User: What surface of the bacterial protein PZ12b does this antibody Fv cover?

Target: MKLNLKKSFQKDFDKLLLNGFDDSVLKEVILTLRKKEPLPPPFKDHALKGVWKPYRECHIKPDVLLVYRVKDNVLTLVRLGSHSELF

Starting design: VH: EVQLVESGGGLVQPGGSLRLSCAASGFTFSYYSMNWVRQAPGKGLEWVGEIINYFGDGTTHYAESVKGRFTISRDDSKNSLYLQMNSLKTEDTAVYYCARLLGPFARVRGKIVYYAPWGQGTTVTVSS VL: DIVMTQTPLSLSVTPGQPASISCKSSQSLVDLDGLTFLNWVLQKPGQSPQRLIYEVSNRDSGVPDRFSGSGSGTDFTLKISRVEAEDVGVYYCMQDYDLETFGQGTKLEIK

The predicted pose of the binder on its target:
């Protein structure tokens, strides 16, 4: 599956890295999604609603959410951060 | 000190090929998407393309003007960015910059510093 | 591709006077999160480009406060409240909403 990083995601990721974020779980989640494999239940992967309708979210950590989309064999990474920062 | 240093520019005939390199230092190279930007003599800046950070596993995007002719790659173990240019045309004559265009740069004394580093450029001339 | 159109393309200013540069995008640069992906870049004579402003109005570190950015959606402005000799160069707007594209550039000269 091809990968598209939105600039919003890249900005979120850079800020987390500067704050000491450990990217090991995020890396594993992205690899799983690129292989078109389901995320295990602890990640709480689900579809978003309303204005976020084309997107999904999962929990990298209790306080770090990944917002993403899969369409036409492209995985798009949209946002990364806490619920309050994103919503 | 953050540095991006381009090399590999030169004179080449139309239809020829050339490979540019960019050596990066002073930051964790693999974490960042990297870009090539060019500037034809007396003209403005033109984005050439990008290669995504280590999540991207070689994912690249290109301006339409170079698509199919140029290939961006990176070697994170060498902190190096590359531009392979094939089927060169006279309109590809430019100074070529590597740049990190996005995001915060570093944390200094607890504060995020915003800076987008650019190299000094390398000149490519495509002429008969 | 998102097209970025700058006006004017050339500007000659007496030192100490204000300057203003307009940039229009062919489509909105605002994403679903309300972030606006518009930057300003300066290339001084004989130098590499440098970013001045990111996300419409935020100055990069070390950029003097006489530089200010504003705008929304598709219409953006860079202002210099008092032009100084070191401000000469070519100013570009750049969108990073969908890939990257630059405006044509505005050459700022001292009269």
């Amino acid at each position: 599956m091809k990968l598209n990083l939105k600039k919003s995601f890249q900005k979120d990721f850079d800020k987390l890295l500067l704050n000491g974020f450990d990217d090991s779980v995020l890396k594993e989640v992205i690899l799983t999604l690129r292989k078109k494999e389901p995320l295990p239940p602890p990640f709480k992967d689900h579809a978003l609603k309303g204005v976020w309708k084309p997107y999904r979210e999962c929990h990298i950590k209790p306080d770090v959410l990944l917002v993403y989309r899969v369409k036409d064999n492209v995985l798009t990474l949209v946002r990364l951060g806490s619920h309050s920062e994103l919503f | 000190e953050v540095q991006l240093v381009e090399s590999g520019g030169g004179l080449v005939q139309p239809g020829g090929s050339l490979r540019l390199s960019c050596a990066a230092s002073g930051f964790t190279f693999s974490y960042y998407s990297m870009n090539w930007v060019r500037q034809a003599p007396g003209k403005g800046l033109e984005w050439v393309g990008e290669i995504i950070n280590y999540f991207g596993d070689g994912t690249t995007h290109y301006a339409e003007s170079v698509k199919g002719r140029f290939t961006i790659s990176r070697d994170d173990s060498k902190n190096s960015l590359y531009l392979q240019m094939n089927s060169l045309k006279t309109e590809d004559t430019a100074v070529y910059y590597c740049a990190r265009l996005l995001g915060p740069f570093a944390r200094v004394r607890g504060k995020i510093v915003y800076y987008a580093p650019w190299g000094q450029g390398t000149t490519v001339t495509v002429s008969s | 591709d998102i097209v970025m159109t700058q006006t004017p393309l050339s500007l000659s200013v007496t030192p100490g006077q204000p300057a203003s540069i307009s940039c229009k995008s062919s489509q909105s640069l605002v994403d679903l999160d309300g972030l606006t992906f518009l930057n300003w870049v300066l290339q001084k004579p004989g130098q590499s480009p440098q970013r001045l402003i990111y996300e419409v109005s935020n100055r990069d570190s070390g950029v003097p406060d006489r530089f200010s950015g504003s705008g929304s959606g598709t219409d953006f402005t860079l202002k210099i409240s008092r032009v100084e000799a070191e401000d000469v160069g070519v100013y570009y707007c750049m969108q990073d909403y969908d890939l990257e594209t630059f405006g044509q550039g505005t050459k700022l000269e001292i009269k």

Reply: It covers a mostly helical face, with neighbouring strand and loop residues. The heavy chain lies over a hydrophobic patch around the target's Phe9, Phe13 and Ile30, while the light chain meets Lys7, Lys11, Trp52 and Arg79. Nothing here is measured: structures and binding outcomes alike are computed.

Numbering is sequential along each chain, not by an antibody scheme. Binder residues are labelled heavy-chain or light-chain, and unlabelled ones belong to the target. Each trial is compared with the parent sequence, the best design so far.

User: Is heavy-chain E50L/F55M something I'd regret ordering, binding-wise?

Reply: Not really; predicted binding is about the same, so the parent sequence stays. Heavy-chain Glu50 gives up its salt bridge to Lys7. Methionine keeps the phenylalanine's contacts with Phe9, Phe13, Leu26 and Ile30, though not Lys27. New heavy-chain contacts with Lys2 and Asp14 may offset the losses.

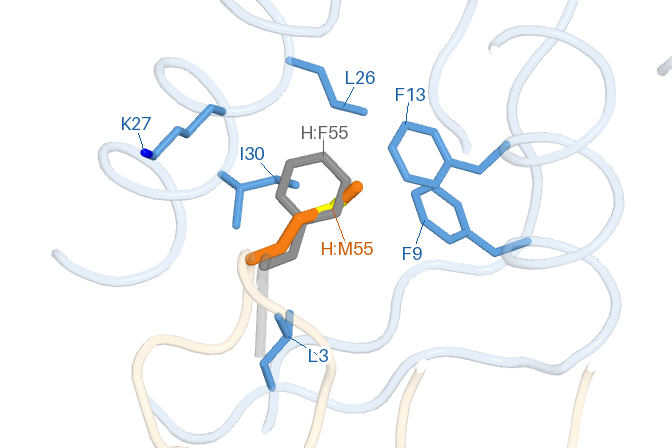
Heavy-chain F55M beside Phe9, Phe13 and Ile30, with the old side chain gray, the new one orange and target residues blue. Here and below, any dashes link polar atoms that lie close in one sampled model; the text counts only contacts that most of the models share.

User: Would heavy-chain Y31L/Y54F be expected to raise or lower binding?

Reply: Lower it, most likely. In the parent sequence, heavy-chain Tyr31 rests against Leu17, and heavy-chain Tyr54 lies on Phe13 and Lys27 while hydrogen-bonding to Asp23. Phenylalanine lacks the hydroxyl for that bond, but the variant cannot be placed reliably, and either swap could be responsible.

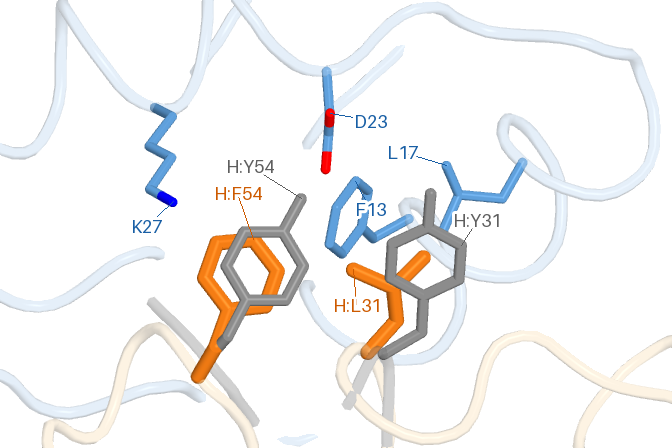
Heavy-chain Y31L/Y54F with Phe13, Leu17, Asp23 and Lys27.

User: Does heavy-chain R107Y with light-chain L32R favour binding or disfavour it?

Reply: Disfavours it, by prediction. Heavy-chain Arg107 hydrogen-bonds to Asn19 and the Leu18 backbone, and light-chain Leu32 sits against Tyr55. Both swaps change the chemistry considerably, but with no dependable structure for the variant, the cause stays open.

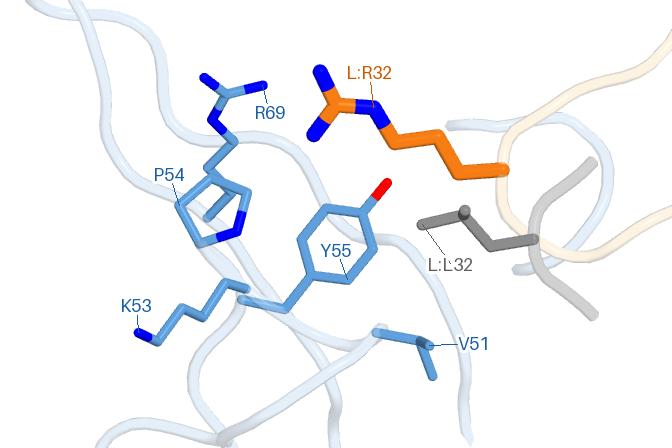
Light-chain L32R near Val51, Pro54 and Tyr55.

User: Does heavy-chain N53V/Y54W hurt binding?

Reply: Yes, it is predicted to. Heavy-chain Asn53 only grazes Leu5, Gln10 and Phe13. Next door, tryptophan would replace the tyrosine that bonds to Asp23 with a bulkier ring lacking its hydroxyl. The modelled complex is too uncertain to show whether that matters.

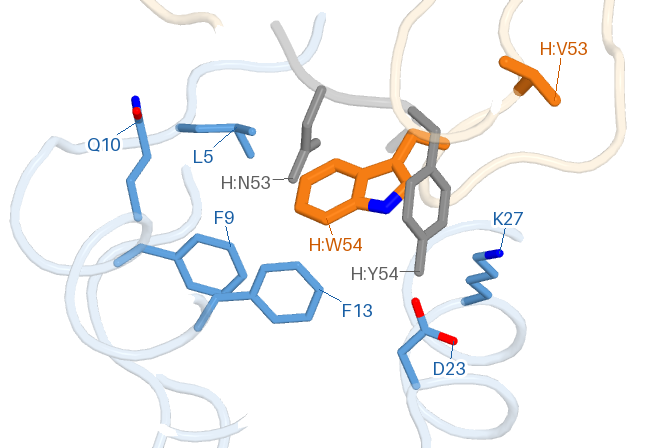
Heavy-chain N53V/Y54W among Leu5, Gln10, Phe13 and Asp23.

User: Might heavy-chain N53V alone bind more poorly?

Reply: Yes, poorer binding is expected, again without a trustworthy placement. This swap is therefore unfavourable even without the tryptophan. The asparagine's faint contacts don't explain why; perhaps it supports a CDR-H2 loop shape that branched valine disturbs.

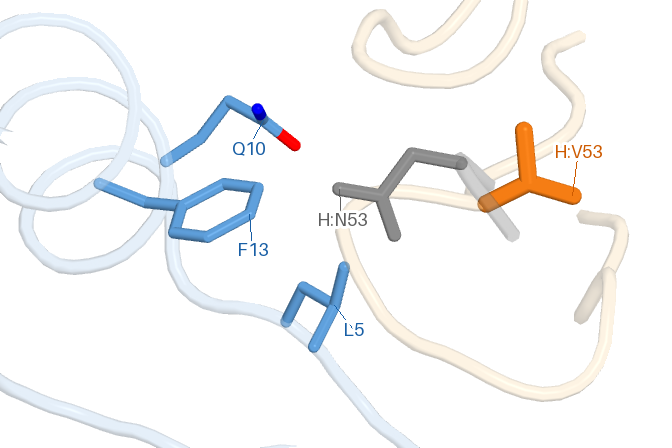
Heavy-chain N53V laid onto the parent sequence's pose, near Leu5, Gln10 and Phe13.

User: Would I regret ordering heavy-chain T59Y/A106M?

Reply: Probably; predicted binding gets worse. Heavy-chain Thr59 just brushes Leu3, as heavy-chain Ala106 does Leu18. Larger side chains might crowd these margins, but no reliable arrangement emerges to confirm it.

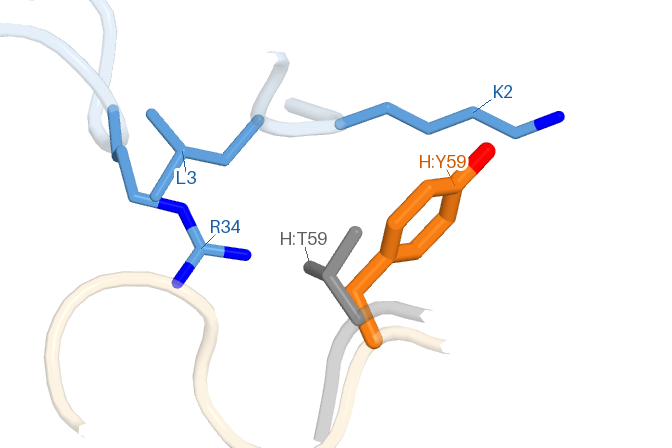
Heavy-chain T59Y beside Lys2, Leu3 and Arg34.

User: Should heavy-chain D57Y raise or lower binding?

Reply: Neither; computed binding hardly moves, and the starting design remains the parent sequence. The aspartate's salt bridge with Arg34 gives way to tyrosine packing against Arg34 and Leu31. Elsewhere, the heavy chain loses contacts with Leu18 and picks up Lys15. Packing seems able to stand in for charge pairing here.

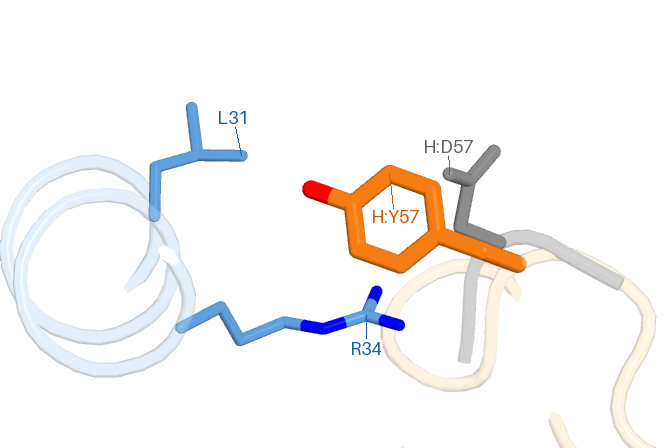
Heavy-chain D57Y with Leu31 and Arg34.

User: Is light-chain D33V favourable or unfavourable for binding?

Reply: Unfavourable, the prediction says. Light-chain Asp33 touches Trp52 and forms a salt bridge with Arg79. Valine removes the charge and can make no side-chain hydrogen bond in its place. That is a plausible cost, though the variant's own contacts are unresolved.

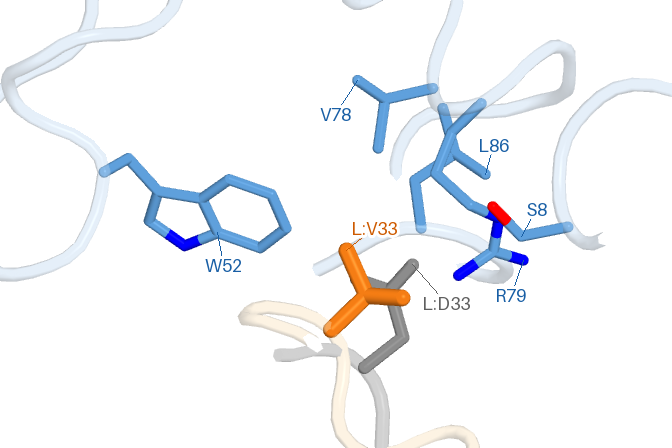
Light-chain D33V near Trp52, Arg79 and Leu86.

User: Does heavy-chain F55L with light-chain F37H hurt binding?

Reply: No, it is predicted to help, and both swaps enter the parent sequence. Leucine keeps Phe9, Lys27 and Ile30 but lets go of Phe13 and Leu26. Histidine only skims Lys7 and Ser8, where phenylalanine packs.

Those thinner contacts don't explain the gain, which may arise elsewhere: heavy-chain Leu102 and heavy-chain Tyr114 now reach Lys11, and light-chain Leu32 reaches Trp52, although light-chain Asp33 loses its salt bridge. Neither swap can be credited alone.

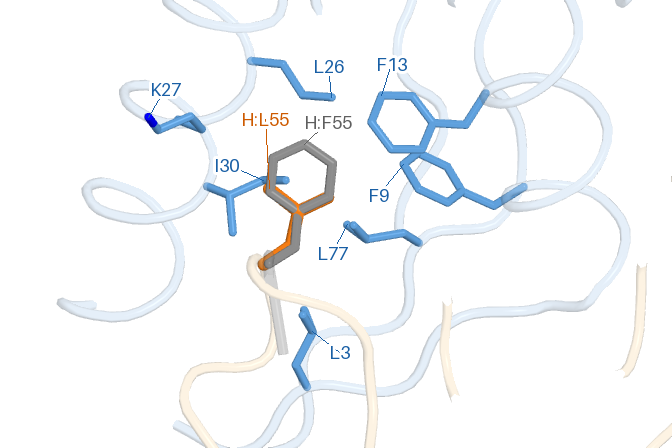
Heavy-chain F55L among Phe9, Phe13, Leu26, Lys27 and Ile30.

User: Might heavy-chain G56L bind more poorly than this parent sequence?

Reply: Yes, weaker binding is expected. Glycine hardly meets Leu3 and Arg34, whereas leucine settles against Leu3 and Leu5. However, heavy-chain Leu55 loses Ile30, and heavy-chain Leu102 loses Lys11. Glycine's backbone freedom may be worth more to this loop than the added packing.

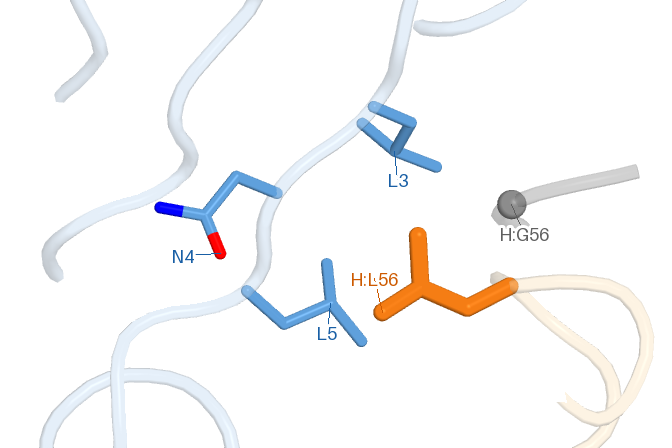
Heavy-chain G56L beside Leu3, Asn4 and Leu5.

User: Is light-chain D33W an order I'd regret?

Reply: No, it improves predicted binding and is carried forward. In the parent sequence, the aspartate touches Ser8 and Arg79 without a salt bridge. Tryptophan spreads across Trp52, Val67, Val78, Arg79 and Leu86, so its broad ring probably buries a largely nonpolar patch that aspartate leaves unused.

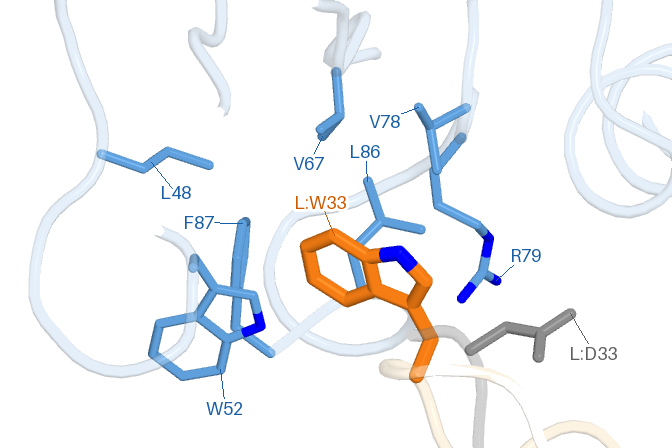
Light-chain D33W with Trp52, Val67, Val78, Arg79 and Leu86.

User: Would heavy-chain F105Y with light-chain W33N raise or lower binding?

Reply: Lower it, going by the prediction. Asparagine retains Trp52 and Arg79 but loses Val67, Val78 and Leu86. Heavy-chain Tyr105 also makes only glancing contact with Leu18, which the phenylalanine lies against. Both losses of hydrophobic contact could contribute.

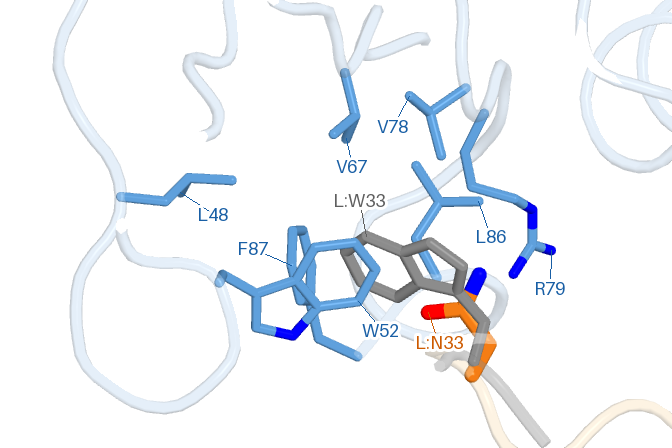
Light-chain W33N near Trp52, Val67, Arg79 and Leu86.

User: Does heavy-chain Y54D with light-chain H37Q favour binding or disfavour it?

Reply: Disfavours it, by a large predicted margin. Aspartate gains a salt bridge with Lys27 but forfeits the tyrosine's packing against Phe13 and its hydrogen bond to Asp23, which may also repel the new negative charge. Glutamine keeps the histidine's hydrogen bond to Lys11 but not its packing there or on Ser8. The tyrosine's loss looks the more drastic, though this trial can't separate them.

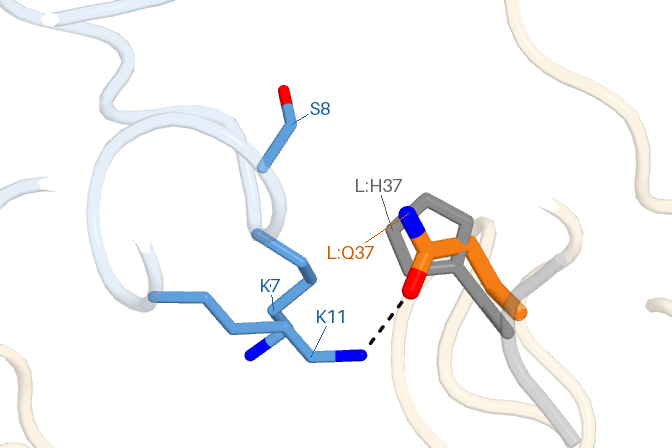
Light-chain H37Q with Lys7, Ser8 and Lys11.

User: Does heavy-chain E50D with light-chain L99V hurt binding?

Reply: No, modelled binding is essentially unchanged, and the parent sequence stays. The shorter aspartate loses the salt bridge to Lys7, while light-chain position 99 scarcely reaches that lysine with either side chain. As in the trial containing heavy-chain E50L, this bridge appears dispensable.

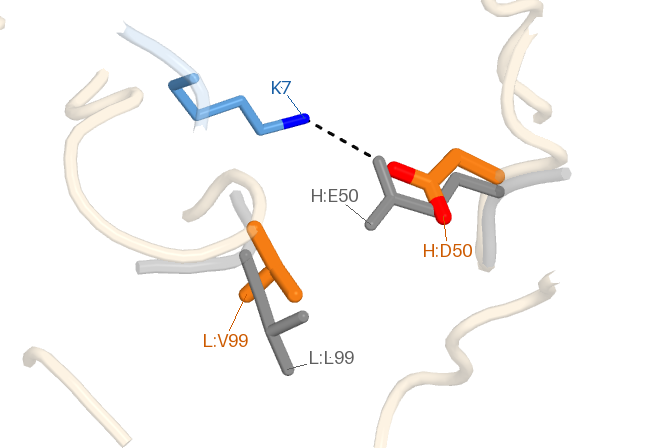
Heavy-chain E50D and light-chain L99V around Lys7.

User: Might heavy-chain R107E be expected to bind more poorly?

Reply: No; predicted binding is similar, and the swap is not kept. Arginine's hydrogen bond to the Leu18 backbone disappears, and glutamate finds no lasting partner. Tolerance of a charge reversal suggests that this contact contributes little.

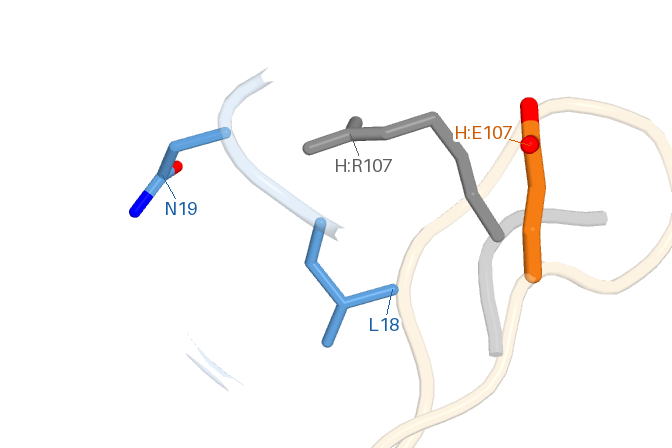
Heavy-chain R107E beside Leu18 and Asn19.

User: Binding-wise, would I regret light-chain W33S/L35N?

Reply: No, computed binding improves, and the pair joins the parent sequence. Serine gives up Val67 and Val78 but still touches Trp52 and Leu86, and it hydrogen-bonds to Arg79 and the Leu86 backbone. Light-chain position 35 stays peripheral, with leucine brushing Ser8 and Arg79, and asparagine only Arg79. Well-placed hydrogen bonds may outweigh tryptophan's bulk, although the asparagine could share the credit.

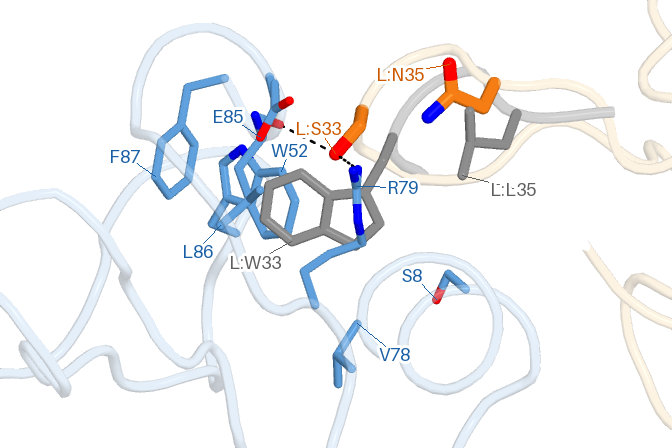
Light-chain W33S/L35N with Ser8, Trp52, Arg79 and Leu86.

User: Would heavy-chain I52L with light-chain S33D raise or lower binding?

Reply: Lower it, and the predicted drop is large. Heavy-chain position 52 contacts Leu5 either way. Aspartate forms a salt bridge with Arg79 but loses the serine's hold on Trp52 and Leu86, including the backbone hydrogen bond. That points toward the light-chain swap, without excluding a cost from leucine's different branching.

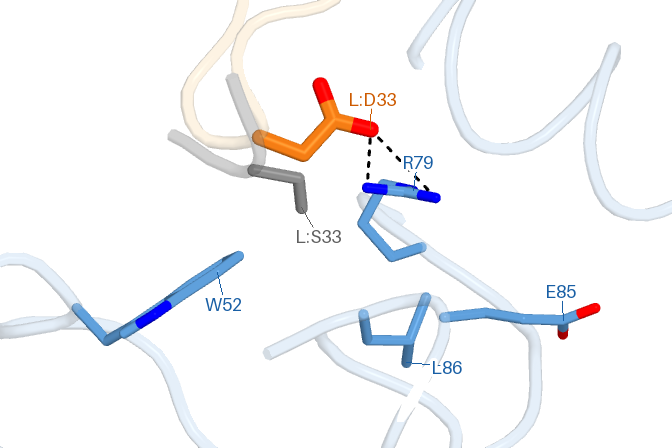
Light-chain S33D near Trp52, Arg79, Glu85 and Leu86.

User: Which design comes out best overall?

Reply: The one carrying heavy-chain F55L and light-chain D33S/L35N/F37H. It is predicted to bind far better than the start, and its interface is modelled with confidence.

Final design: VH: EVQLVESGGGLVQPGGSLRLSCAASGFTFSYYSMNWVRQAPGKGLEWVGEIINYLGDGTTHYAESVKGRFTISRDDSKNSLYLQMNSLKTEDTAVYYCARLLGPFARVRGKIVYYAPWGQGTTVTVSS VL: DIVMTQTPLSLSVTPGQPASISCKSSQSLVDLSGNTHLNWVLQKPGQSPQRLIYEVSNRDSGVPDRFSGSGSGTDFTLKISRVEAEDVGVYYCMQDYDLETFGQGTKLEIK

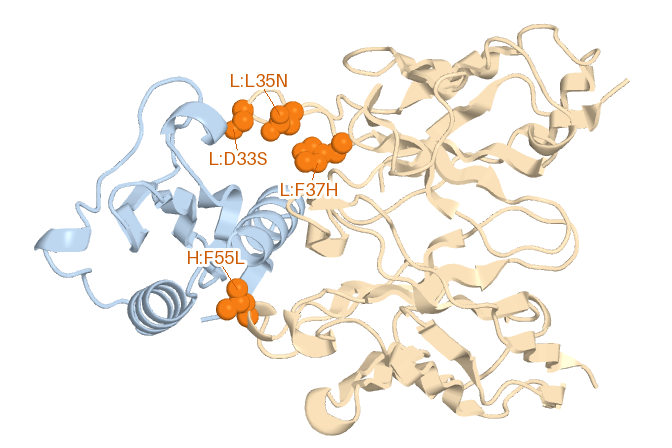
The whole final complex, with the target pale blue, the binder pale orange and side chains that differ from the start as orange spheres.

User: So what does this target want from a binder?

Reply: The predictions favour a side chain at light-chain position 33 that engages Trp52 and Leu86 as well as Arg79. Tryptophan does so by broad packing, and serine, alongside light-chain Asn35, by close contact and hydrogen bonds. Designs with aspartate, valine or asparagine there fare worse, so simply pairing with the arginine's charge seems insufficient.

On the helical face, they favour a hydrophobic residue at heavy-chain position 55 against Phe9. The best version is leucine, which comes together with light-chain His37 near Ser8 and Lys11. They also favour keeping heavy-chain Tyr54, with its ring on Phe13 and its hydroxyl toward Asp23: every replacement fares worse, though always accompanied by another swap. Heavy-chain Tyr31, Leu102 and Pro104 supply further packing, and light-chain Asp96 and Glu100 pair with the target's Lys11 and Lys7 respectively, but none is tested alone.

The predictions argue against valine at heavy-chain Asn53, leucine at heavy-chain Gly56, and enlarging heavy-chain positions 59 and 106 together, however little those residues touch the target. The charged residues at heavy-chain positions 50, 57 and 107 look more forgiving, but none of their swaps improves predicted binding.